Target, an RNA polymerase sigma-70 region 4 domain-containing protein from Bacteroidota: MSLPGEQIVAAYREGLSVGEIASAFGVTPGRVHRILEQAGLRSRDEEKQAKEEERRKTRQRIMSMARKGFRTITISRMIGMAHADVRRTVSAAYIVSRDHTGAEVLIPRHEKNRIERPRKENFRSS

Starting minibinder, 63 residues: FRAFRRNAGGGMSRADLRELAEMFREDGQNPNLLFALLREEFSEEEYRRMAPILRRIFRELAQ

Here is the predicted structure of the unmutated complex.
Amino acid sequence: MSLPGEQIVAAYREGLSVGEIASAFGVTPGRVHRILEQAGLRSRDEEKQAKEEERRKTRQRIMSMARKGFRTITISRMIGMAHADVRRTVSAAYIVSRDHTGAEVLIPRHEKNRIERPRKENFRSS
Amino acid sequence: FRAFRRNAGGGMSRADLRELAEMFREDGQNPNLLFALLREEFSEEEYRRMAPILRRIFRELAQ
Repeated sequence: MSLPGEQIVAAYREGLSVGEIASAFGVTPGRVHRILEQAGLRSRDEEKQAKEEERRKTRQRIMSMARKGFRTITISRMIGMAHADVRRTVSAAYIVSRDHTGAEVLIPRHEKNRIERPRKENFRSS
Repeated sequence: FRAFRRNAGGGMSRADLRELAEMFREDGQNPNLLFALLREEFSEEEYRRMAPILRRIFRELAQ
């Protein structure tokens, strides 16, 4: 008879995801993660996939905040990411500029086709 | 298009505030940080309008 932790490790080795294991064994995903860590079963591929997913989620959050009009320094503080990295991320889709008061504004790079109609603001993109 | 401006509209919509609140709860972050950042980002008038809405959103999410 195997201990519950050994059954969880065996299920992971059979290819079940952490979510599937948590559901099947009636435990939290966090407990499953802890058991797998104690058994040393986090592979380099899984770490790479987890990092890629985290990067994707972070980029999506940055872009959502940029669409809401936050300054890049504020986004940096909300996410806990270096300001330069936030600016780099938003620059893929926005021009980082300043209005007549010196306040940072984010102007969508690809809106010229959508916003040929006049705007309320007449300042130039930087 | 959403090049935001502290002009006639003043602040963020309730839907946008909810999205931020959900993010903070998912990440386990202190809601007081979000209030502080919004106060810095928006005018005092805009913040006074948004803060009660944001407090209600956090209360609803805690249910």

The target site is largely helical and mixes positive side chains (Arg61, Lys68, Arg71, Arg77) with nonpolar ones (Met65, Phe70, Met78). The binder meets it mainly through helices 2 and 3. All structures and outcomes here are computed, and none comes from an assay. Each round makes substitutions in the incumbent, the best binder so far.

Round 1. Would E26R with E41M be worth keeping for binding?

Result: No, predicted binding declines, and the incumbent stays. The variant has no reliable pose. Binder Glu26 forms a salt bridge with target Arg61, while binder Glu41 pairs with target Arg71, hydrogen-bonds to its backbone and Thr74, and rests against Phe70. Losing either acid could be responsible.

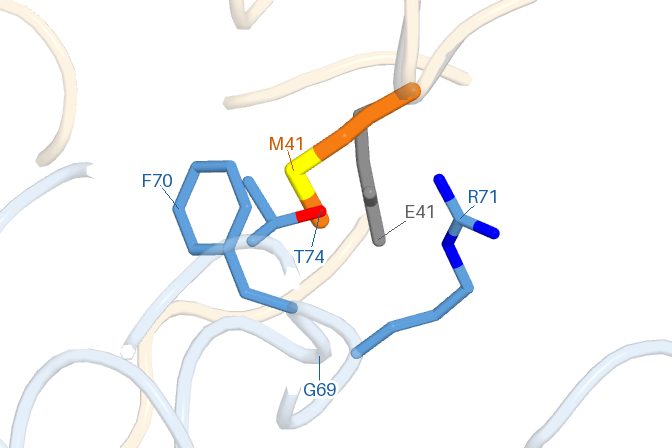
E41M overlaid on the earlier pose near target Phe70, Arg71 and Thr74, with the old side chain gray, the new one orange and target residues blue. The close-ups each come from a single predicted structure, whose polar contacts are dashed; the description keeps to bonds found in a majority of the models.

Round 2. The budget covers only variants that improve binding. Does Q29R with S43T qualify?

Result: It qualifies; predicted binding rises sharply, and both substitutions enter the incumbent. Binder loop residue Gln29 only grazes target Met78, whereas the longer Arg29 hydrogen-bonds to the backbone of target Arg77 and Met78. The binder repositions, and its Leu20 also reaches Met78. Binder position 43 has no lasting contact either way, so arginine is the likelier contributor, though it is not tested alone.

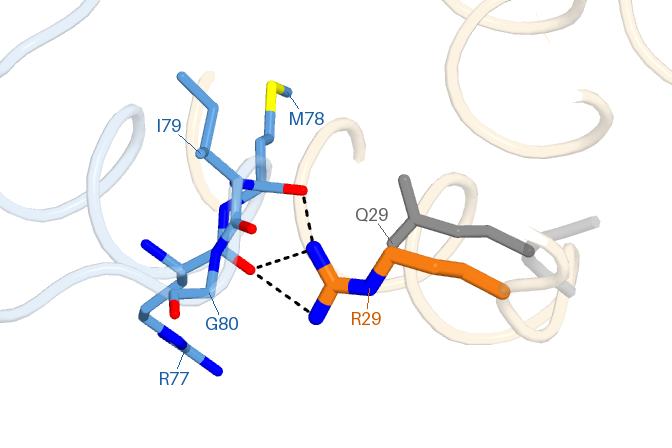
Q29R beside target Arg77, Met78 and Ile79.

Round 3. If we introduce E19G and L38A, should we expect improvement?

Result: No, expect a steep decline; the pair is dropped. No dependable pose emerges. In the incumbent, binder Glu19 hydrogen-bonds to target Ser64 and pairs with Lys68, and binder Leu38 lies against target Phe70. The smaller replacements probably forfeit these contacts, and glycine may also loosen helix 2.

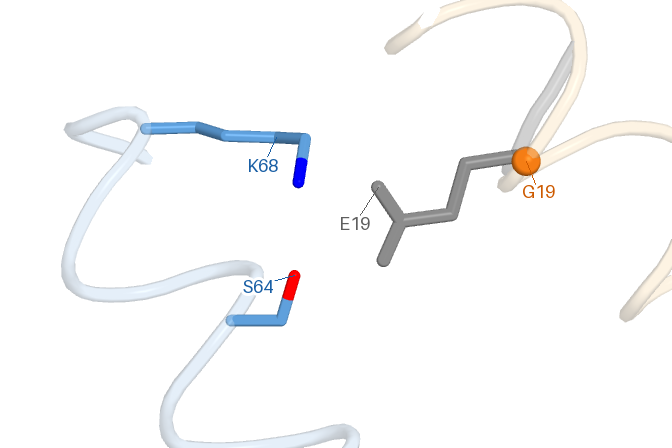
E19G overlaid on the earlier pose near target Ser64 and Lys68.

Round 4. Are E26V and L37Y tolerated together without loss of affinity?

Result: No, much predicted affinity is lost, and neither is kept. The variant cannot be placed with confidence. Valine cannot reproduce binder Glu26's salt bridge to target Arg61, and tyrosine may be too bulky where binder Leu37 meets target Arg77 and Met78.

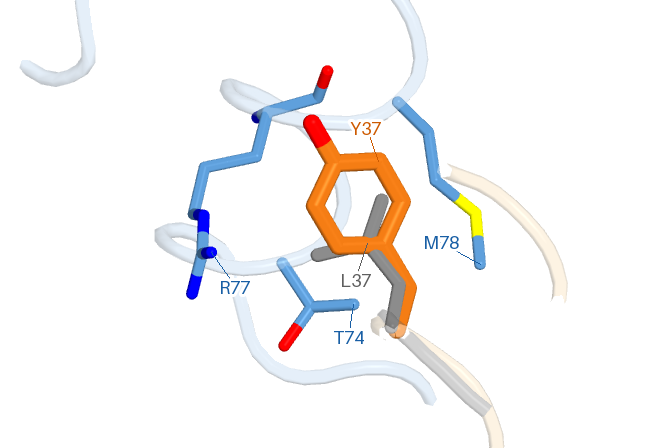
L37Y overlaid on the earlier pose near target Thr74, Arg77 and Met78.

Round 5. Does D16Y reduce binding to the target?

Result: Yes, predicted binding falls, so Asp16 stays. Tyrosine at this helix 2 position still touches target Lys68 but cannot form aspartate's salt bridge. Binder Glu19 also loses its bridge to Lys68, and binder Leu20 leaves target Met65 and Phe70, suggesting that the ring disturbs neighbouring contacts.

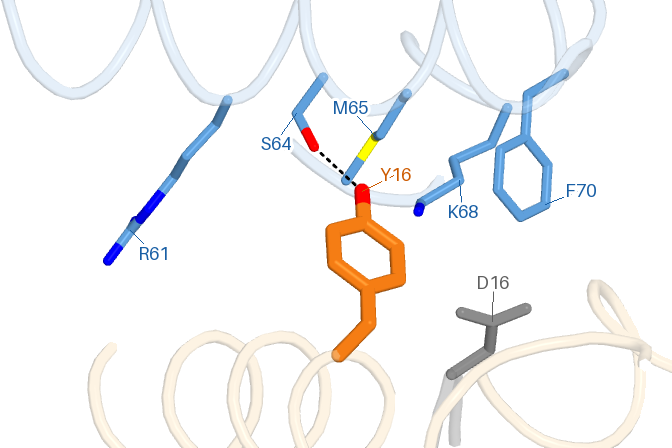
D16Y with target Met65, Lys68 and Phe70.

Round 6. What does M12L do to target engagement?

Result: Engagement is predicted to strengthen, and Leu12 joins the incumbent. In this binder loop, methionine touches target Lys68 and Phe70, while leucine touches only Phe70. The contacts do not explain the gain, although a less flexible side chain may sit better against the ring.

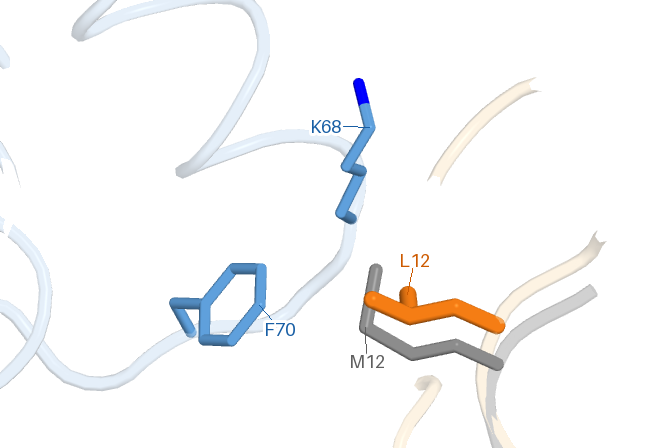
M12L beside target Lys68 and Phe70.

Round 7. Would M23E, N30D, L37A and F42D be worth adopting together?

Result: Yes, predicted binding improves, and all four are carried forward. Binder Glu23 keeps methionine's contact with target Arg61 and trades Met65 for a hydrogen bond to Ser64. Binder Ala37 touches target Phe70 and Met78, where leucine touched Arg77 and Met78. Binder Asp42 gives up phenylalanine's contact with Phe70, and position 30 still has no stable partner.

As the binder settles differently, its Leu20, Phe24 and Asp27 gain packing against target Lys68, Met65 and Arg61, respectively. Lost are binder Asp16's bridge to Lys68, Glu19's bond to Ser64 and Leu20's contact with Met65. Added negative charge may suit this positive site, but no single substitution can be credited.

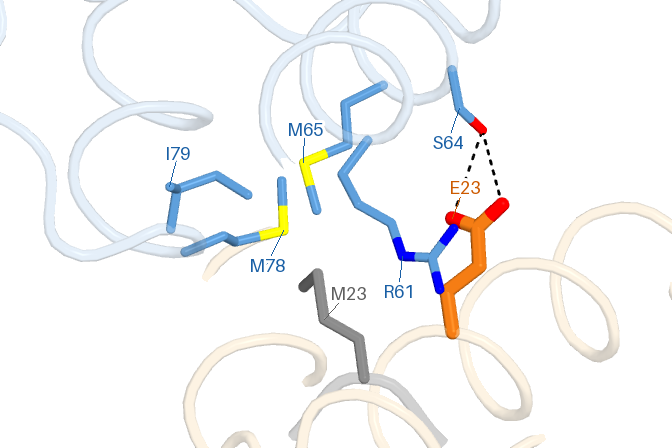
M23E with target Arg61, Ser64 and Met65.

Round 8. With funds only for better binders, does R5H with L12V qualify?

Result: It doesn't; predicted binding drops heavily, and the incumbent stands. The variant's placement is uncertain. Binder Arg5, in helix 1, lies along target Lys68 and Gly69 and hydrogen-bonds to the Lys68 backbone, while binder Leu12 touches target Phe70. Both replacements are shorter and may not reach.

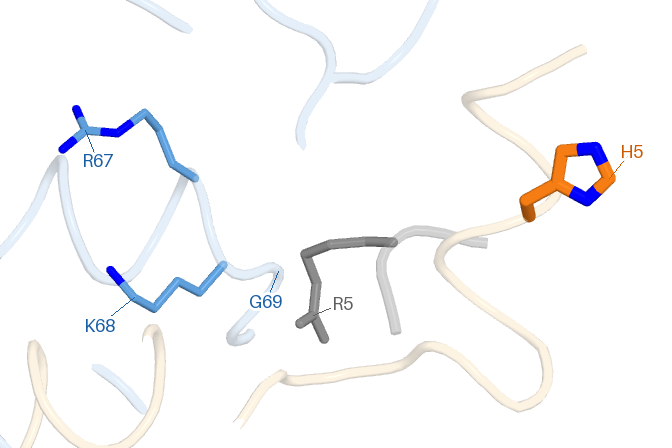
R5H overlaid on the earlier pose near target Lys68 and Gly69.

Round 9. Should we expect R6L, L12M, R29D and E41N to improve the binder?

Result: No, expect a large decline; the set is discarded. No trustworthy pose is found. Binder Arg6 only brushes target Lys68, but Met12 reverses an earlier gain, and neutral Asn41 cannot form a salt bridge with target Arg71. Binder Arg29 now lies against target Ile79, near the like-charged Arg61; aspartate would remove that repulsion but might lose the packing. These effects cannot be separated.

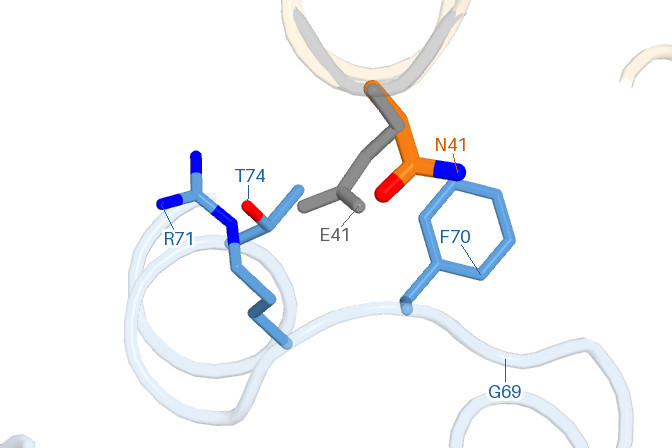
E41N overlaid on the earlier pose near target Phe70, Arg71 and Thr74.

Round 10. Is G10E tolerated without loss of affinity?

Result: No, predicted affinity falls, and Gly10 remains. Neither residue at this binder loop position contacts the target consistently, yet the pose changes. Contacts offer no explanation; the loop may need glycine's backbone freedom.

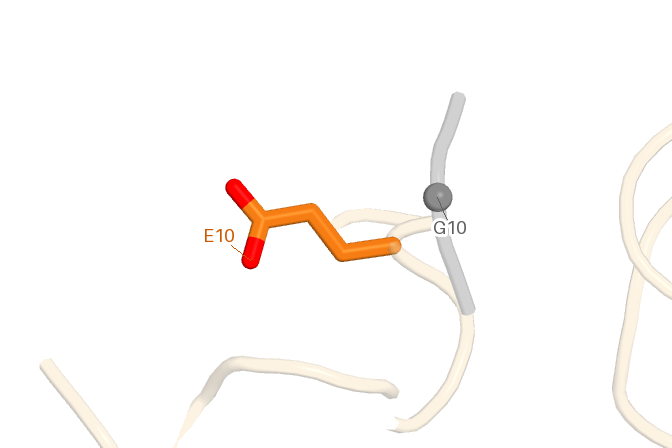
G10E, with the old binder overlaid on the new pose and no target residue close enough to draw.

Round 11. Does F1L reduce binding?

Result: Yes, predicted binding weakens, so Phe1 is retained. This terminal binder residue rests on Val105 and Ile107 in the target's strands. Leucine holds no lasting contact, and the binder shifts. The broad aromatic ring probably covers this nonpolar patch better.

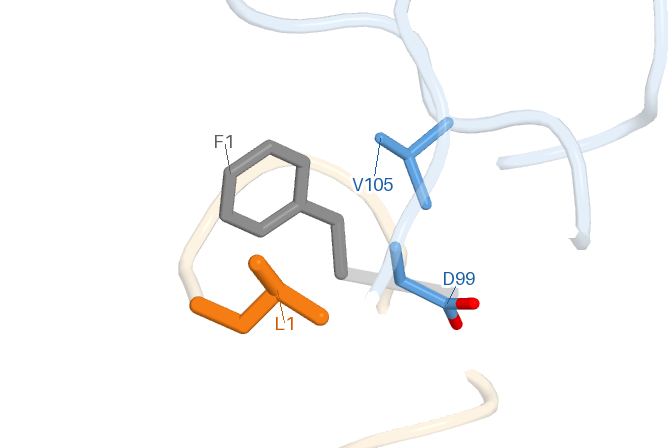
F1L near target Asp99 and Val105, with the old binder overlaid on the new pose.

Round 12. What consequence would you predict for E19K?

Result: Probably much weaker engagement, and the substitution is rejected. Binder Glu19 lies against target Lys68 and forms a salt bridge with it, whereas the variant has no credible pose. Reversing the charge likely turns attraction into repulsion, and this lone substitution isolates the position's importance.

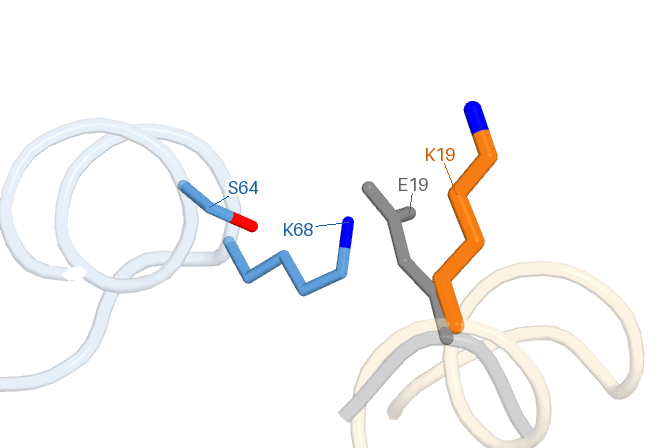
E19K with target Ser64 and Lys68.

Round 13. Would R6Y with E41L be worth keeping?

Result: No, predicted binding declines greatly, and both are set aside. The pose is unresolved. Binder Arg6 has only a glancing contact with target Lys68, so Glu41 is the stronger suspect: leucine could pack against target Phe70 but lacks the acid that engages Arg71 and Thr74.

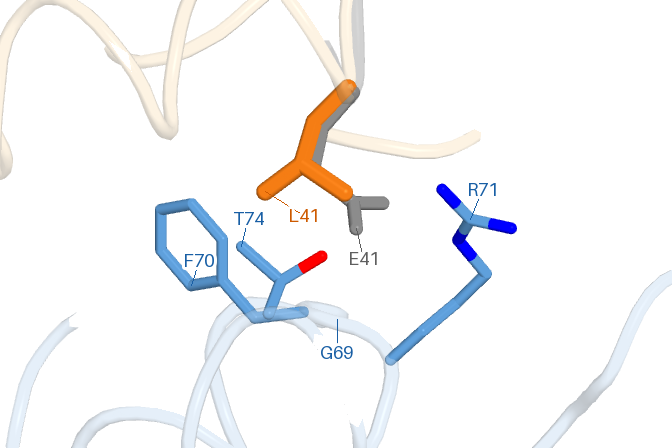
E41L overlaid on the earlier pose near target Phe70, Arg71 and Thr74.

Round 14. If only improvements get funded, does R29W qualify?

Result: It doesn't; predicted binding falls sharply, and Arg29 stays. Tryptophan keeps the contact with target Ile79 and removes the like charge near target Arg61. The pose moves, bringing binder Arg6 against target Gly69. These contacts do not account for the loss, though the rigid ring may fit less well than flexible arginine.

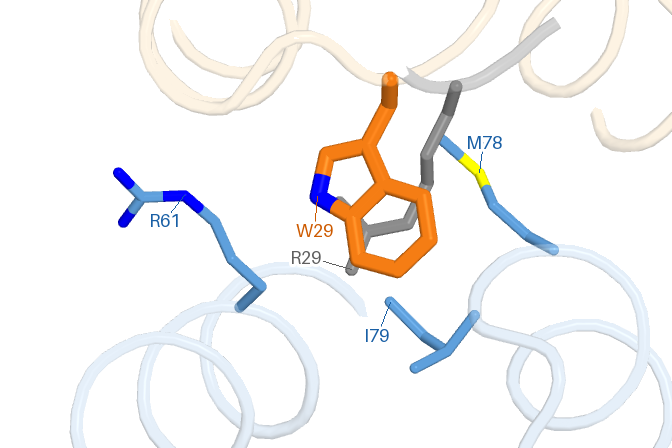
R29W with target Arg61, Met78 and Ile79.

Round 15. If we introduce F1V and L33E, should the binder improve?

Result: No, expect a major decline; the incumbent is unchanged. No pose is convincing. Valine is probably too small to replace binder Phe1 on target Val105 and Ile107, consistent with F1L. Binder Leu33 only skims target Arg77 and Met78, so the effect of a charge there is unclear.

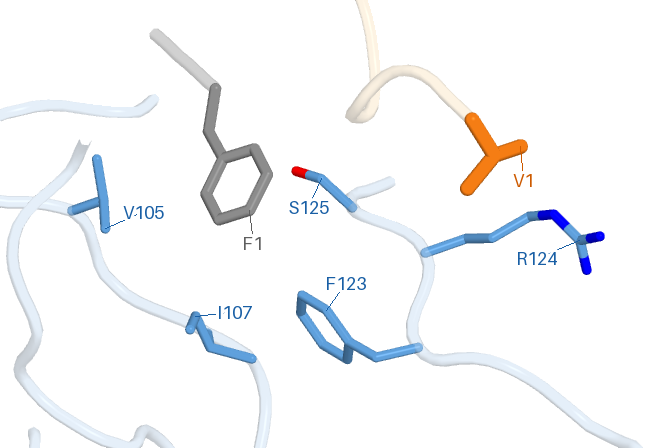
F1V overlaid on the earlier pose near target Val105 and Ile107.

Round 16. Are L12Y, E26V, L38P and E41D tolerated together?

Result: No, predicted affinity drops steeply, and none is adopted. The complex cannot be modelled reliably. Binder Leu12 and Leu38 both contact target Phe70; tyrosine may crowd it, and proline may distort helix 3. Binder Val26 cannot pair with target Arg61, and Asp41 keeps its charge but may fall short of target Arg71 and Thr74. Any of these could contribute.

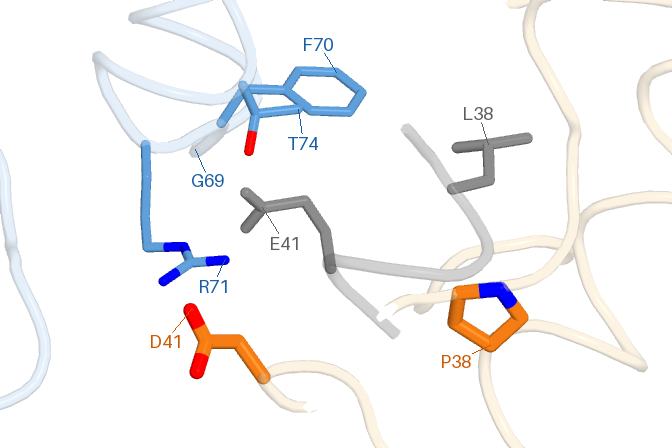
E41D and L38P overlaid on the earlier pose near target Phe70, Arg71 and Thr74.

The best design overall comes from round 7 and carries M12L, M23E, Q29R, N30D, L37A, F42D and S43T. It is predicted to bind far better than the start, with a confidently modelled interface.

Final sequence: FRAFRRNAGGGLSRADLRELAEEFREDGRDPNLLFAALREEDTEEEYRRMAPILRRIFRELAQ

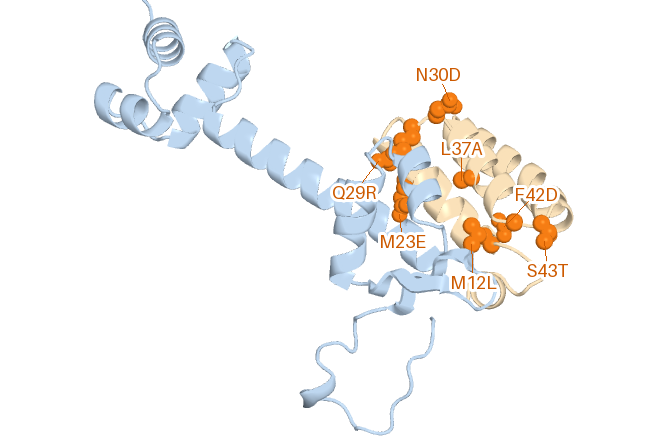
The final complex, with the target pale blue, the binder pale orange and side chains that differ from the start as orange spheres.

For this target, the predictions favor a nonpolar centre edged with acids. Binder Leu12, Leu20, Ala37 and Leu38 surround target Phe70, and binder Phe24 covers target Met65 and Met78. At the edges, binder Asp16 and Glu19 meet target Lys68; binder Glu23, Glu26 and Asp27 meet target Arg61; and binder Glu40 and Glu41 pair with target Arg71. Binder Arg5 adds a hydrogen bond to the target backbone.

Single substitutions give the clearest support, favoring an aromatic ring at binder position 1, glycine at 10, leucine over methionine at 12, acids at 16 and 19, and arginine over tryptophan at 29. Evidence for Glu26, Leu38 and Glu41 comes only from combined changes. The predictions argue against placing a positive charge opposite target Lys68, removing the established acids, or putting bulky rings at binder positions 16 and 29.